Designing a minibinder against a DUF4268 domain-containing protein

A tryptophan on a strand is the most distinctive residue of this site on the target, a DUF4268 domain-containing protein. It shares the site with other aromatic rings, several arginines and a few acidic side chains. All structures and binding outcomes here come from prediction, and none has been measured.

Target sequence: MRCSEFMRALPDTVERYLPPERRHLHHRVWTFGCQLYEENPRLHYEIVRTSLRFGDRLELGLHFESRSPRVNQALLAFFQAHLVEIKATLGPGFEAEPWDRGWTKVYETVPLEPYNRDFLERVGRRMAEIIIVLHPMFITACQSL

Starting binder sequence: GMTRRERRRAAEALLAFLREKILEGTITEEETEALERALDGFPGLLWDYQELQDEGAERARRR

This is the structural model for those sequences.
């Protein structure tokens, strides 16, 4: 399938691997990415194609792209304080860092594979795992703002 | 070919050109695909585009 078709299929695919209480996320899709969010579209989970020196990869993570650099930094600091636990639960490839325009994120990257049903299912399941682990932490972090 | 800076400027120009169509909801599927392809690799411009989409949706609800 095309990248755009893959990205459009991701919201429903992720939802199938989420527990019922997490099946209320809104989504936004464009040609090269997909975002999932609860209330604020600027504090969202994202699957996006990205380029690295060794080839194209997918990024999967939680992005803090609010208009307040202070809010973005506070959310980042919360996740950085838990980074050892996140790596232990979700894998050593997870990072928490600033990236652009005062935005911050908690994310991993995986090698890009052909856009097919098997890859769609694996990416959807992985994003659901990320949401299950990170979303309770995100709720707690937001209450501390 | 084009440098990254030149590509960014071209993407900015295309977004500006399509601004009113995004706001009015008259942008075509072909124009959307071309724009989203041009925005690839420029997350700041993608954010600007998404803001226009949100504003366009709000205007549609007010009609």
């Amino acid at each position: 399938m095309r990248c755009s078709e893959f990205m459009r299929a991701l919201p429903d695919t992720v939802e199938r691997y989420l527990p019922p209480e997490r099946r209320h996320l809104h989504h936004r899709v464009w040609t090269f990415g997909c975002q999932l969010y609860e209330e604020n579209p600027r504090l969202h989970y994202e699957i996006v194609r990205t380029s690295l020196r060794f080839g194209d990869r997918l990024e999967l993570g939680l992005h803090f792209e609010s208009r307040s650099p202070r809010v973005n930094q506070a959310l980042l600091a919360f996740f950085q304080a838990h980074l050892v636990e996140i790596k232990a639960t979700l894998g050593p490839g997870f990072e928490a860092e600033p990236w652009d325009r005062g935005w911050t994120k908690v994310y991993e990257t995986v090698p890009l594979e052909p856009y097919n049903r098997d890859f769609l299912e694996r990416v959807g399941r992985r994003m659901a795992e990320i949401i299950i682990v990170l979303h309770p932490m995100f709720i707690t972090a937001c209450q501390s703002l | 070919g084009m440098t990254r800076r030149e590509r960014r400027r071209a993407a900015e120009a295309l977004l500006a050109f399509l601004r009113e169509k995004i706001l009015e909801g008259t942008i075509t599927e072909e124009e959307t695909e071309a724009l989203e392809r041009a925005l690839d690799g420029f997350p700041g411009l993608l954010w600007d585009y998404q803001e226009l989409q949100d504003e366009g949706a709000e205007r549609a609800r007010r009609r």

The binder meets the target through helix 2, helix 3 and the loop between them. Each mutant is compared with the parent sequence, meaning the best design so far, which at first is the starting binder.

Q: What does F17E, in helix 1 of the binder, do to predicted binding?

A: Predicted binding is stronger, and F17E becomes part of the parent sequence. Neither the phenylalanine nor the glutamate keeps up any contact with the target, so the interface does not explain the gain.

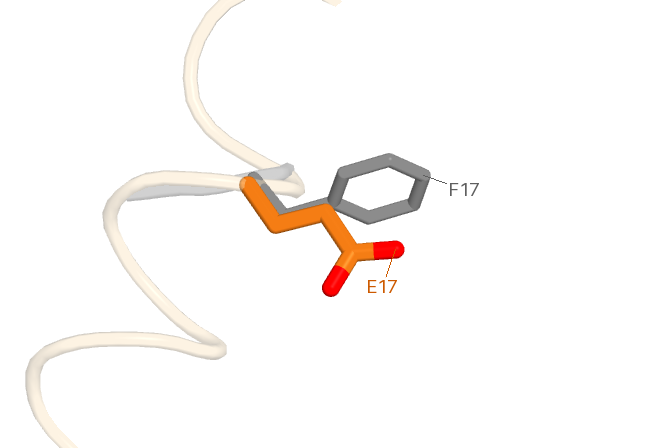
F17E, with the old side chain in gray and the new one in orange; target residues, blue in the close-ups, are too distant to be drawn here. Only one of the repeated predictions is pictured each time, with dashes for its possible hydrogen bonds; the discussion ignores those that don't recur across predictions.

Q: How does the binder fare with L46F/D54F, a pair of phenylalanines in helix 3?

A: Predicted binding is much weaker, so the pair is dropped. In the parent sequence, Leu46 rests against target Trp30 and Asp54 forms a salt bridge with target Arg28. The mutant cannot be placed reliably on the target, and this result alone does not say which change is responsible.

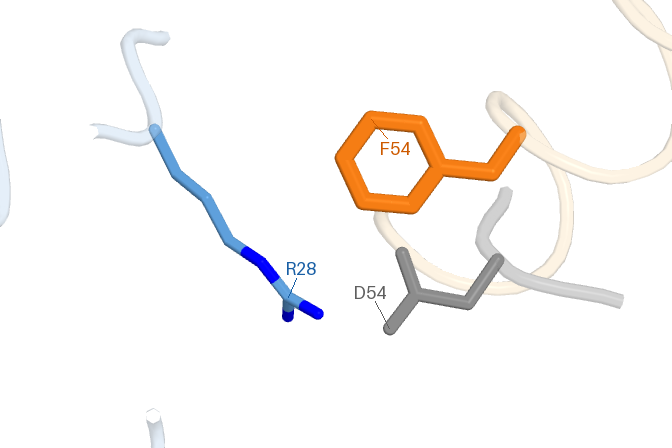
The D54F change, shown with target Arg28.

Q: What follows when G44D gives a glycine in binder helix 3 an acidic side chain?

A: Predicted binding weakens, and Gly44 stays. The glycine only grazes target Asp100, Arg101 and Trp103. Aspartate lies against Arg101 and forms a salt bridge with it, but also comes close to the negative charge of Asp100. That repulsion, or the added bulk, may outweigh the new attraction.

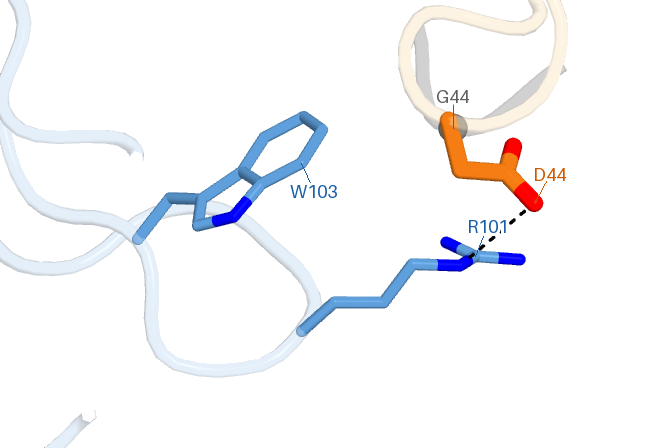
G44D beside target Arg101 and Trp103.

Q: What is the effect of L46F alone in binder helix 3?

A: This mutant is predicted to bind much more weakly and is set aside. Phenylalanine contacts target Trp30 as leucine does, but the salt bridge from binder Asp40 to target Arg49 disappears. The larger, stiffer side chain probably disturbs how the neighboring loop sits.

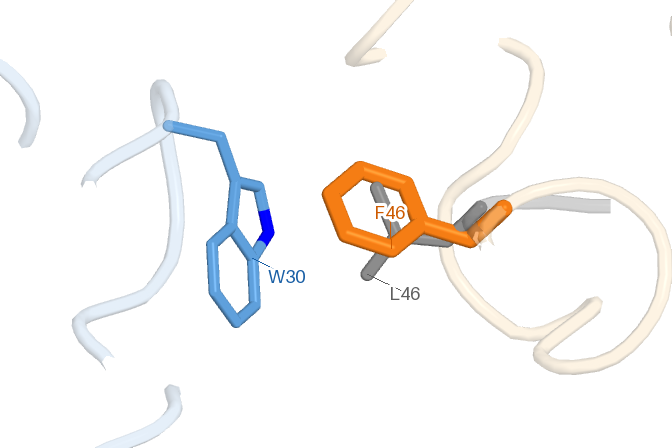
L46F next to target Trp30.

Q: P43E puts glutamate at the start of binder helix 3. What is the result?

A: Much weaker binding is predicted, so the proline remains. Binder Pro43 nestles against target Trp99 and Trp103, whereas the mutant has no dependable modelled position. A proline ring often fits well on an aromatic face, and a flexible, charged chain is likely a poor substitute.

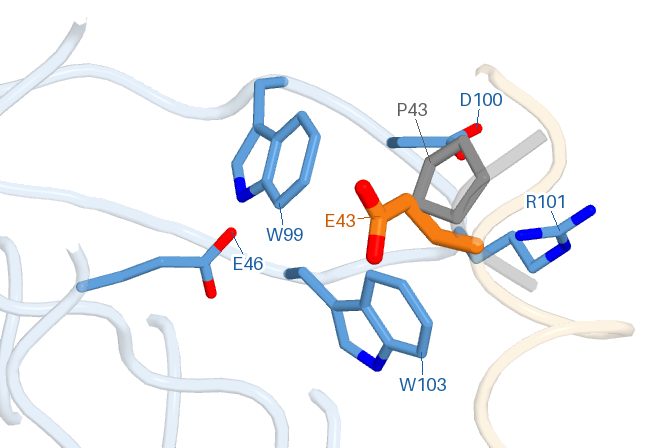
P43E with target Glu46, Trp99, Asp100, Arg101 and Trp103.

Q: How does D54Y, farther along binder helix 3, compare with the parent sequence?

A: Its predicted binding is much weaker, and Asp54 is retained. The aspartate pairs with the positive charge of target Arg28, which neutral tyrosine cannot do. Losing that salt bridge is a plausible cause, although the mutant's placement is too uncertain to show what tyrosine touches.

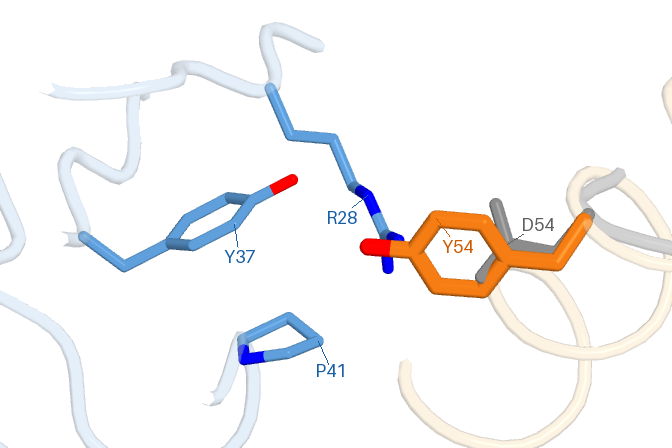
D54Y laid onto the pose of the parent sequence, with target Arg28, Tyr37 and Pro41.

Q: What happens when W47D exchanges a large ring in binder helix 3 for a small acid?

A: Predicted binding becomes stronger, and W47D joins F17E in the parent sequence. The tryptophan leans on target Pro41 and Arg42. Aspartate instead forms a salt bridge with Arg42 and sits against target Trp103. This arginine appears to be better served by an opposite charge than by a bulky ring.

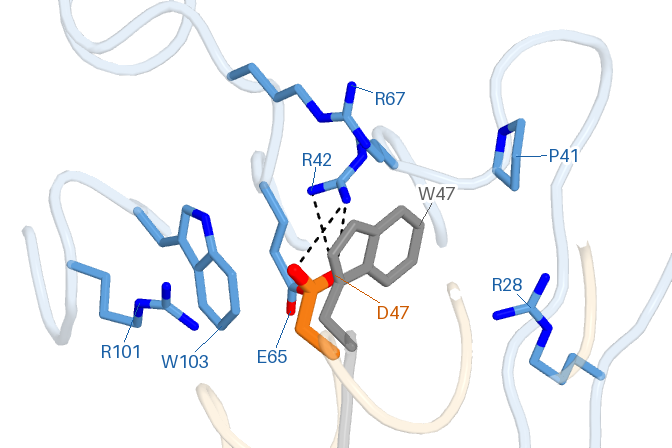
W47D among target residues including Pro41, Arg42, Glu65 and Trp103.

Q: R37H/Q50F alters binder helices 2 and 3 together. How does it fare?

A: Predicted binding is much stronger, and both changes are carried forward. Binder His37 touches target Phe32, just as the arginine does. Binder Gln50 lies along target Arg28 and hydrogen bonds to it, while Phe50 gives up that bond and packs against both Arg28 and target Trp30. The added aromatic contact is a reasonable explanation, but neither change is tested alone, so the credit belongs to the pair.

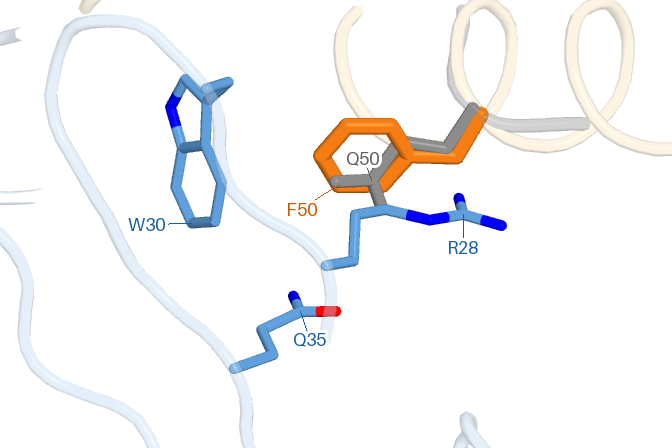
The Q50F change, shown with target Arg28, Trp30 and Gln35.

Q: What does F50E, an acid at the same helix 3 position, do?

A: It makes predicted binding much weaker, so Phe50 stays. The ring spans target Arg28 and Trp30, and with glutamate no trustworthy bound arrangement emerges. An acid could in principle pair with the arginine, but this spot seems to need a broad, flat surface more than a matching charge.

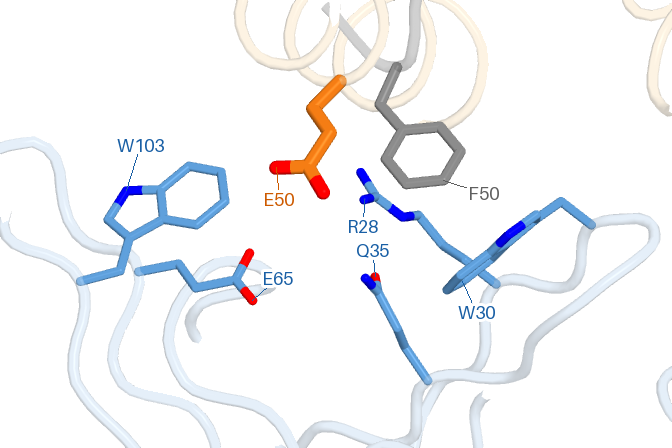
F50E with target Arg28, Trp30, Gln35, Glu65 and Trp103.

Q: L46A shortens a side chain in binder helix 3. What is the outcome?

A: Predicted binding is far weaker, and the parent sequence keeps Leu46. Alanine still touches target Trp30, but the binder shifts. Its Asp47 loses the salt bridge to target Arg42, hydrogen bonds to target Gln35 and approaches the like charge of target Glu46, while binder Phe50 also meets Gln35. Since phenylalanine fares poorly here too, leucine may be the size that holds the helix in register.

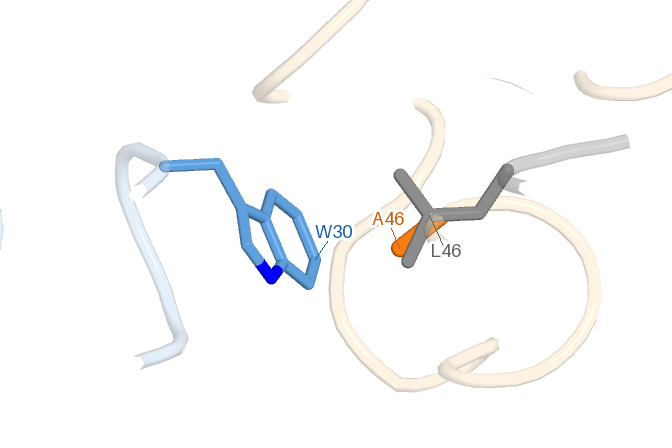
L46A next to target Trp30.

Q: What comes of D40F, in the loop between binder helices 2 and 3?

A: Predicted binding is about the same, and the parent sequence keeps Asp40. The aspartate touches target Phe32 and forms a salt bridge with target Arg49. Phenylalanine lies against both of these and target Ser51, so wider packing may roughly repay the lost charge pair.

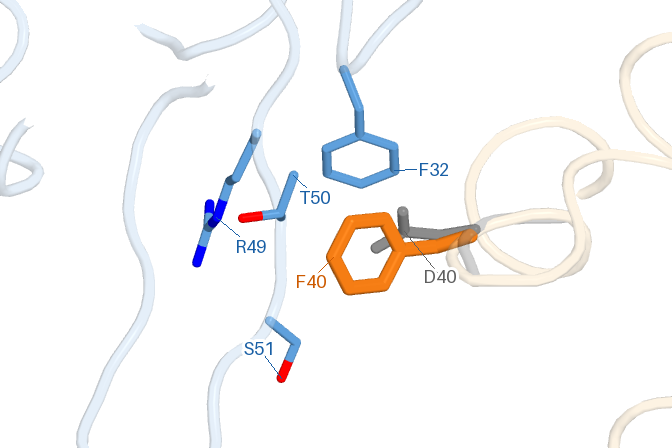
D40F with target Phe32, Arg49, Thr50 and Ser51.

Q: How does E36Y, in binder helix 2, affect the design?

A: The prediction is for much weaker binding, and the change is discarded. Binder Glu36 rests on target Trp30 and hydrogen bonds to both the backbone and the side chain of target Thr31. Tyrosine touches the same residues without those bonds, which suggests that contact alone cannot replace this polar anchor.

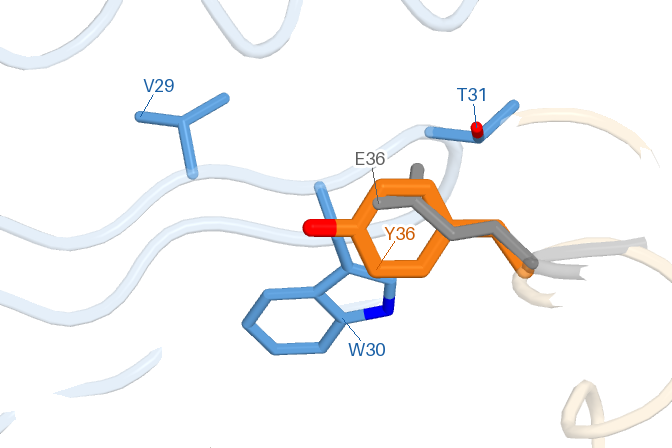
E36Y beside target Val29, Trp30 and Thr31.

Q: What is the result of D47I/F50R, on neighboring turns of binder helix 3?

A: Predicted binding is much weaker, and neither change is kept. In the parent sequence, Asp47 pairs with target Arg42 and Phe50 covers target Arg28 and Trp30. The mutant settles into no reliable position. Isoleucine removes a negative charge and arginine adds a positive one, both plausibly unwelcome at an arginine-rich site, but their effects cannot be separated.

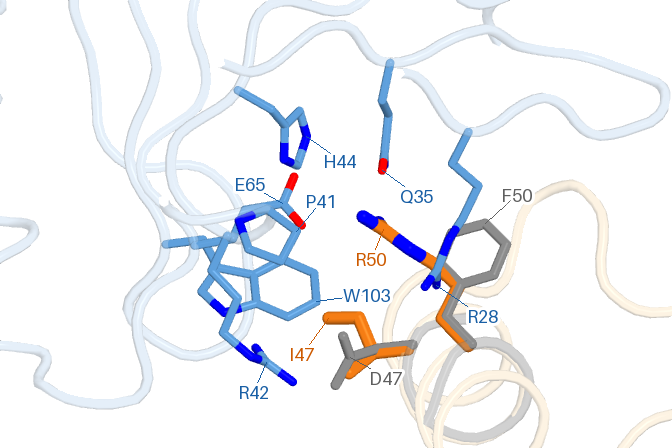
D47I/F50R laid onto the pose of the parent sequence, with target residues including Arg28, Arg42, Glu65 and Trp103.

Q: F50S places a small polar side chain in binder helix 3. What follows?

A: Binding is predicted to be far weaker, so Phe50 remains. The modelled complex is too uncertain to read, but serine is probably too short to reach across target Arg28 and Trp30 as the ring does. Together with F50E, this supports a role for aromatic packing here.

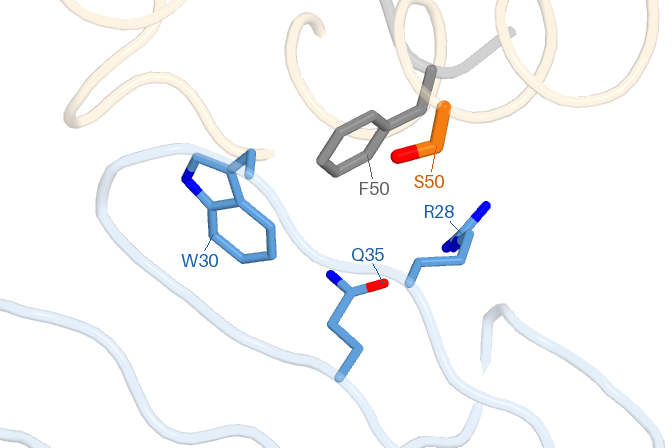
F50S with target Arg28, Trp30 and Gln35.

Q: What does D47P do within binder helix 3?

A: Predicted binding is weaker, and Asp47 stays. The aspartate forms a salt bridge with target Arg42 and touches target Trp103, though it lies near the like charge of target Glu65. Proline contacts Arg42 and Trp103 without the salt bridge, and binder Arg8 now sits near the positive target Arg101. The poorer charge match may explain the loss, as may proline's tendency to strain a helix.

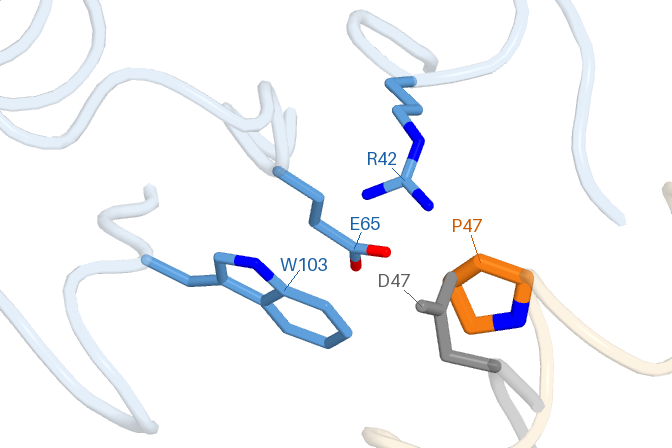
D47P beside target Arg42, Glu65 and Trp103.

Q: How does E36F, in binder helix 2, compare with the parent sequence?

A: It has much weaker predicted binding and is not adopted. Phenylalanine preserves the contact with target Trp30, but its side chain cannot make glutamate's hydrogen bonds to target Thr31. As with tyrosine, the missing bonds are the likely cost.

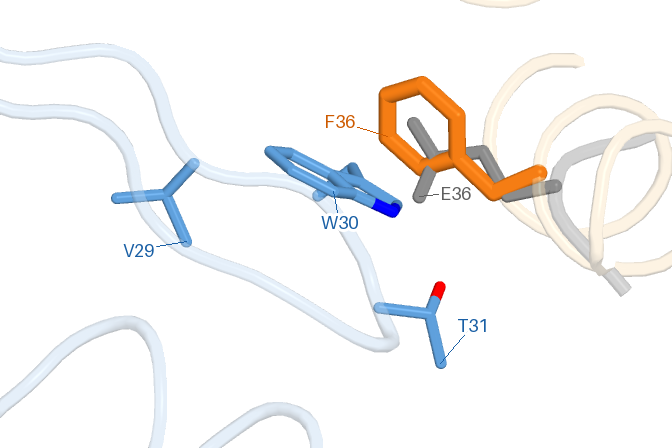
E36F beside target Val29, Trp30 and Thr31.

Q: What does G44D do in binder helix 3 now that the parent sequence also carries R37H/W47D/Q50F?

A: Predicted binding is much weaker, and the glycine is kept. In this parent sequence, the backbone of Gly44 hydrogen bonds to target Arg101. Aspartate exchanges that bond for packing and a salt bridge with Arg101, again close to target Asp100. In both backgrounds, the new charge pair seems unable to offset repulsion or crowding.

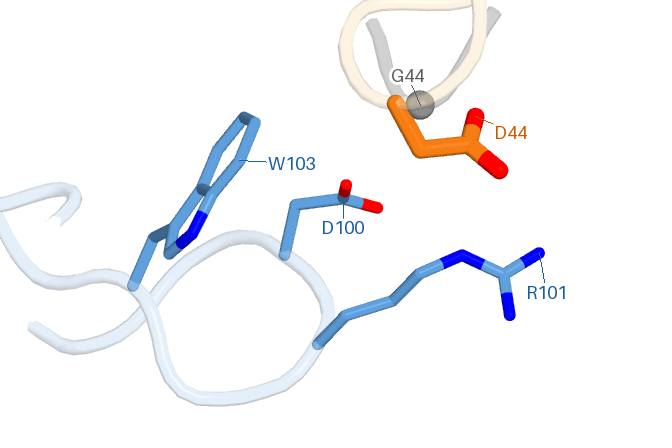
G44D with target Asp100, Arg101 and Trp103.

Q: How does L46F, in binder helix 3, fare in the current parent sequence?

A: Much weaker binding is again predicted, so Leu46 stays. Leucine contacts target Trp30, while phenylalanine reaches target Phe32 as well, and binder Asp47 is no longer close to target Glu65. These differences look harmless or helpful and do not explain the loss, though a poor fit of the larger ring remains possible.

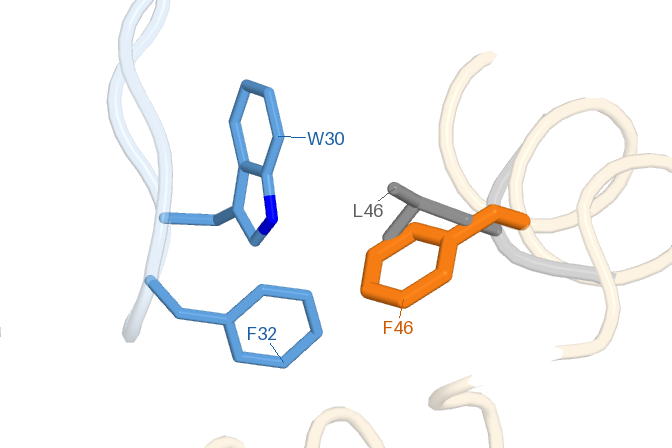
L46F with target Trp30 and Phe32.

The best design overall carries F17E/R37H/W47D/Q50F. Its predicted binding is much stronger than that of the starting binder, and its interface is modelled with confidence.

Final binder sequence: GMTRRERRRAAEALLAELREKILEGTITEEETEALEHALDGFPGLLDDYFELQDEGAERARRR

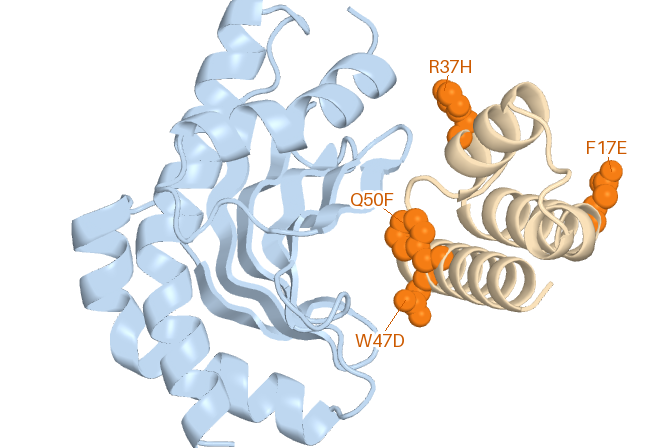
The whole final complex, with the target in pale blue, the binder in pale orange and the side chains that differ from the start as orange spheres.

The predictions favor a binder that surrounds target Trp30 with well-fitted side chains. On the binder, that means leucine at position 46, phenylalanine at 50 to span target Arg28 and Trp30, and glutamate at 36 to hydrogen bond with target Thr31. At the start of helix 3, they favor Pro43 against target Trp99, and Gly44 with its backbone bonded to target Arg101.

Around this core, the predictions favor acids facing the target's arginines: binder Asp47 with Arg42, Asp54 with Arg28, and Glu51, which is never varied, with Arg42 and Arg67. Binder position 40 accepts either aspartate or phenylalanine near target Arg49. Binder His37 touches target Phe32 but its own contribution is unknown, and binder Glu17 helps without a lasting contact.

The changes to avoid in the binder, by these predictions, are aromatic rings at 36 or 54, alanine or phenylalanine at 46, a small polar or acidic side chain at 50, proline at 47, and acids at 43 or 44. A nearby target arginine is not enough reason to add an acid, because the side chain must also suit the rings and charges around it.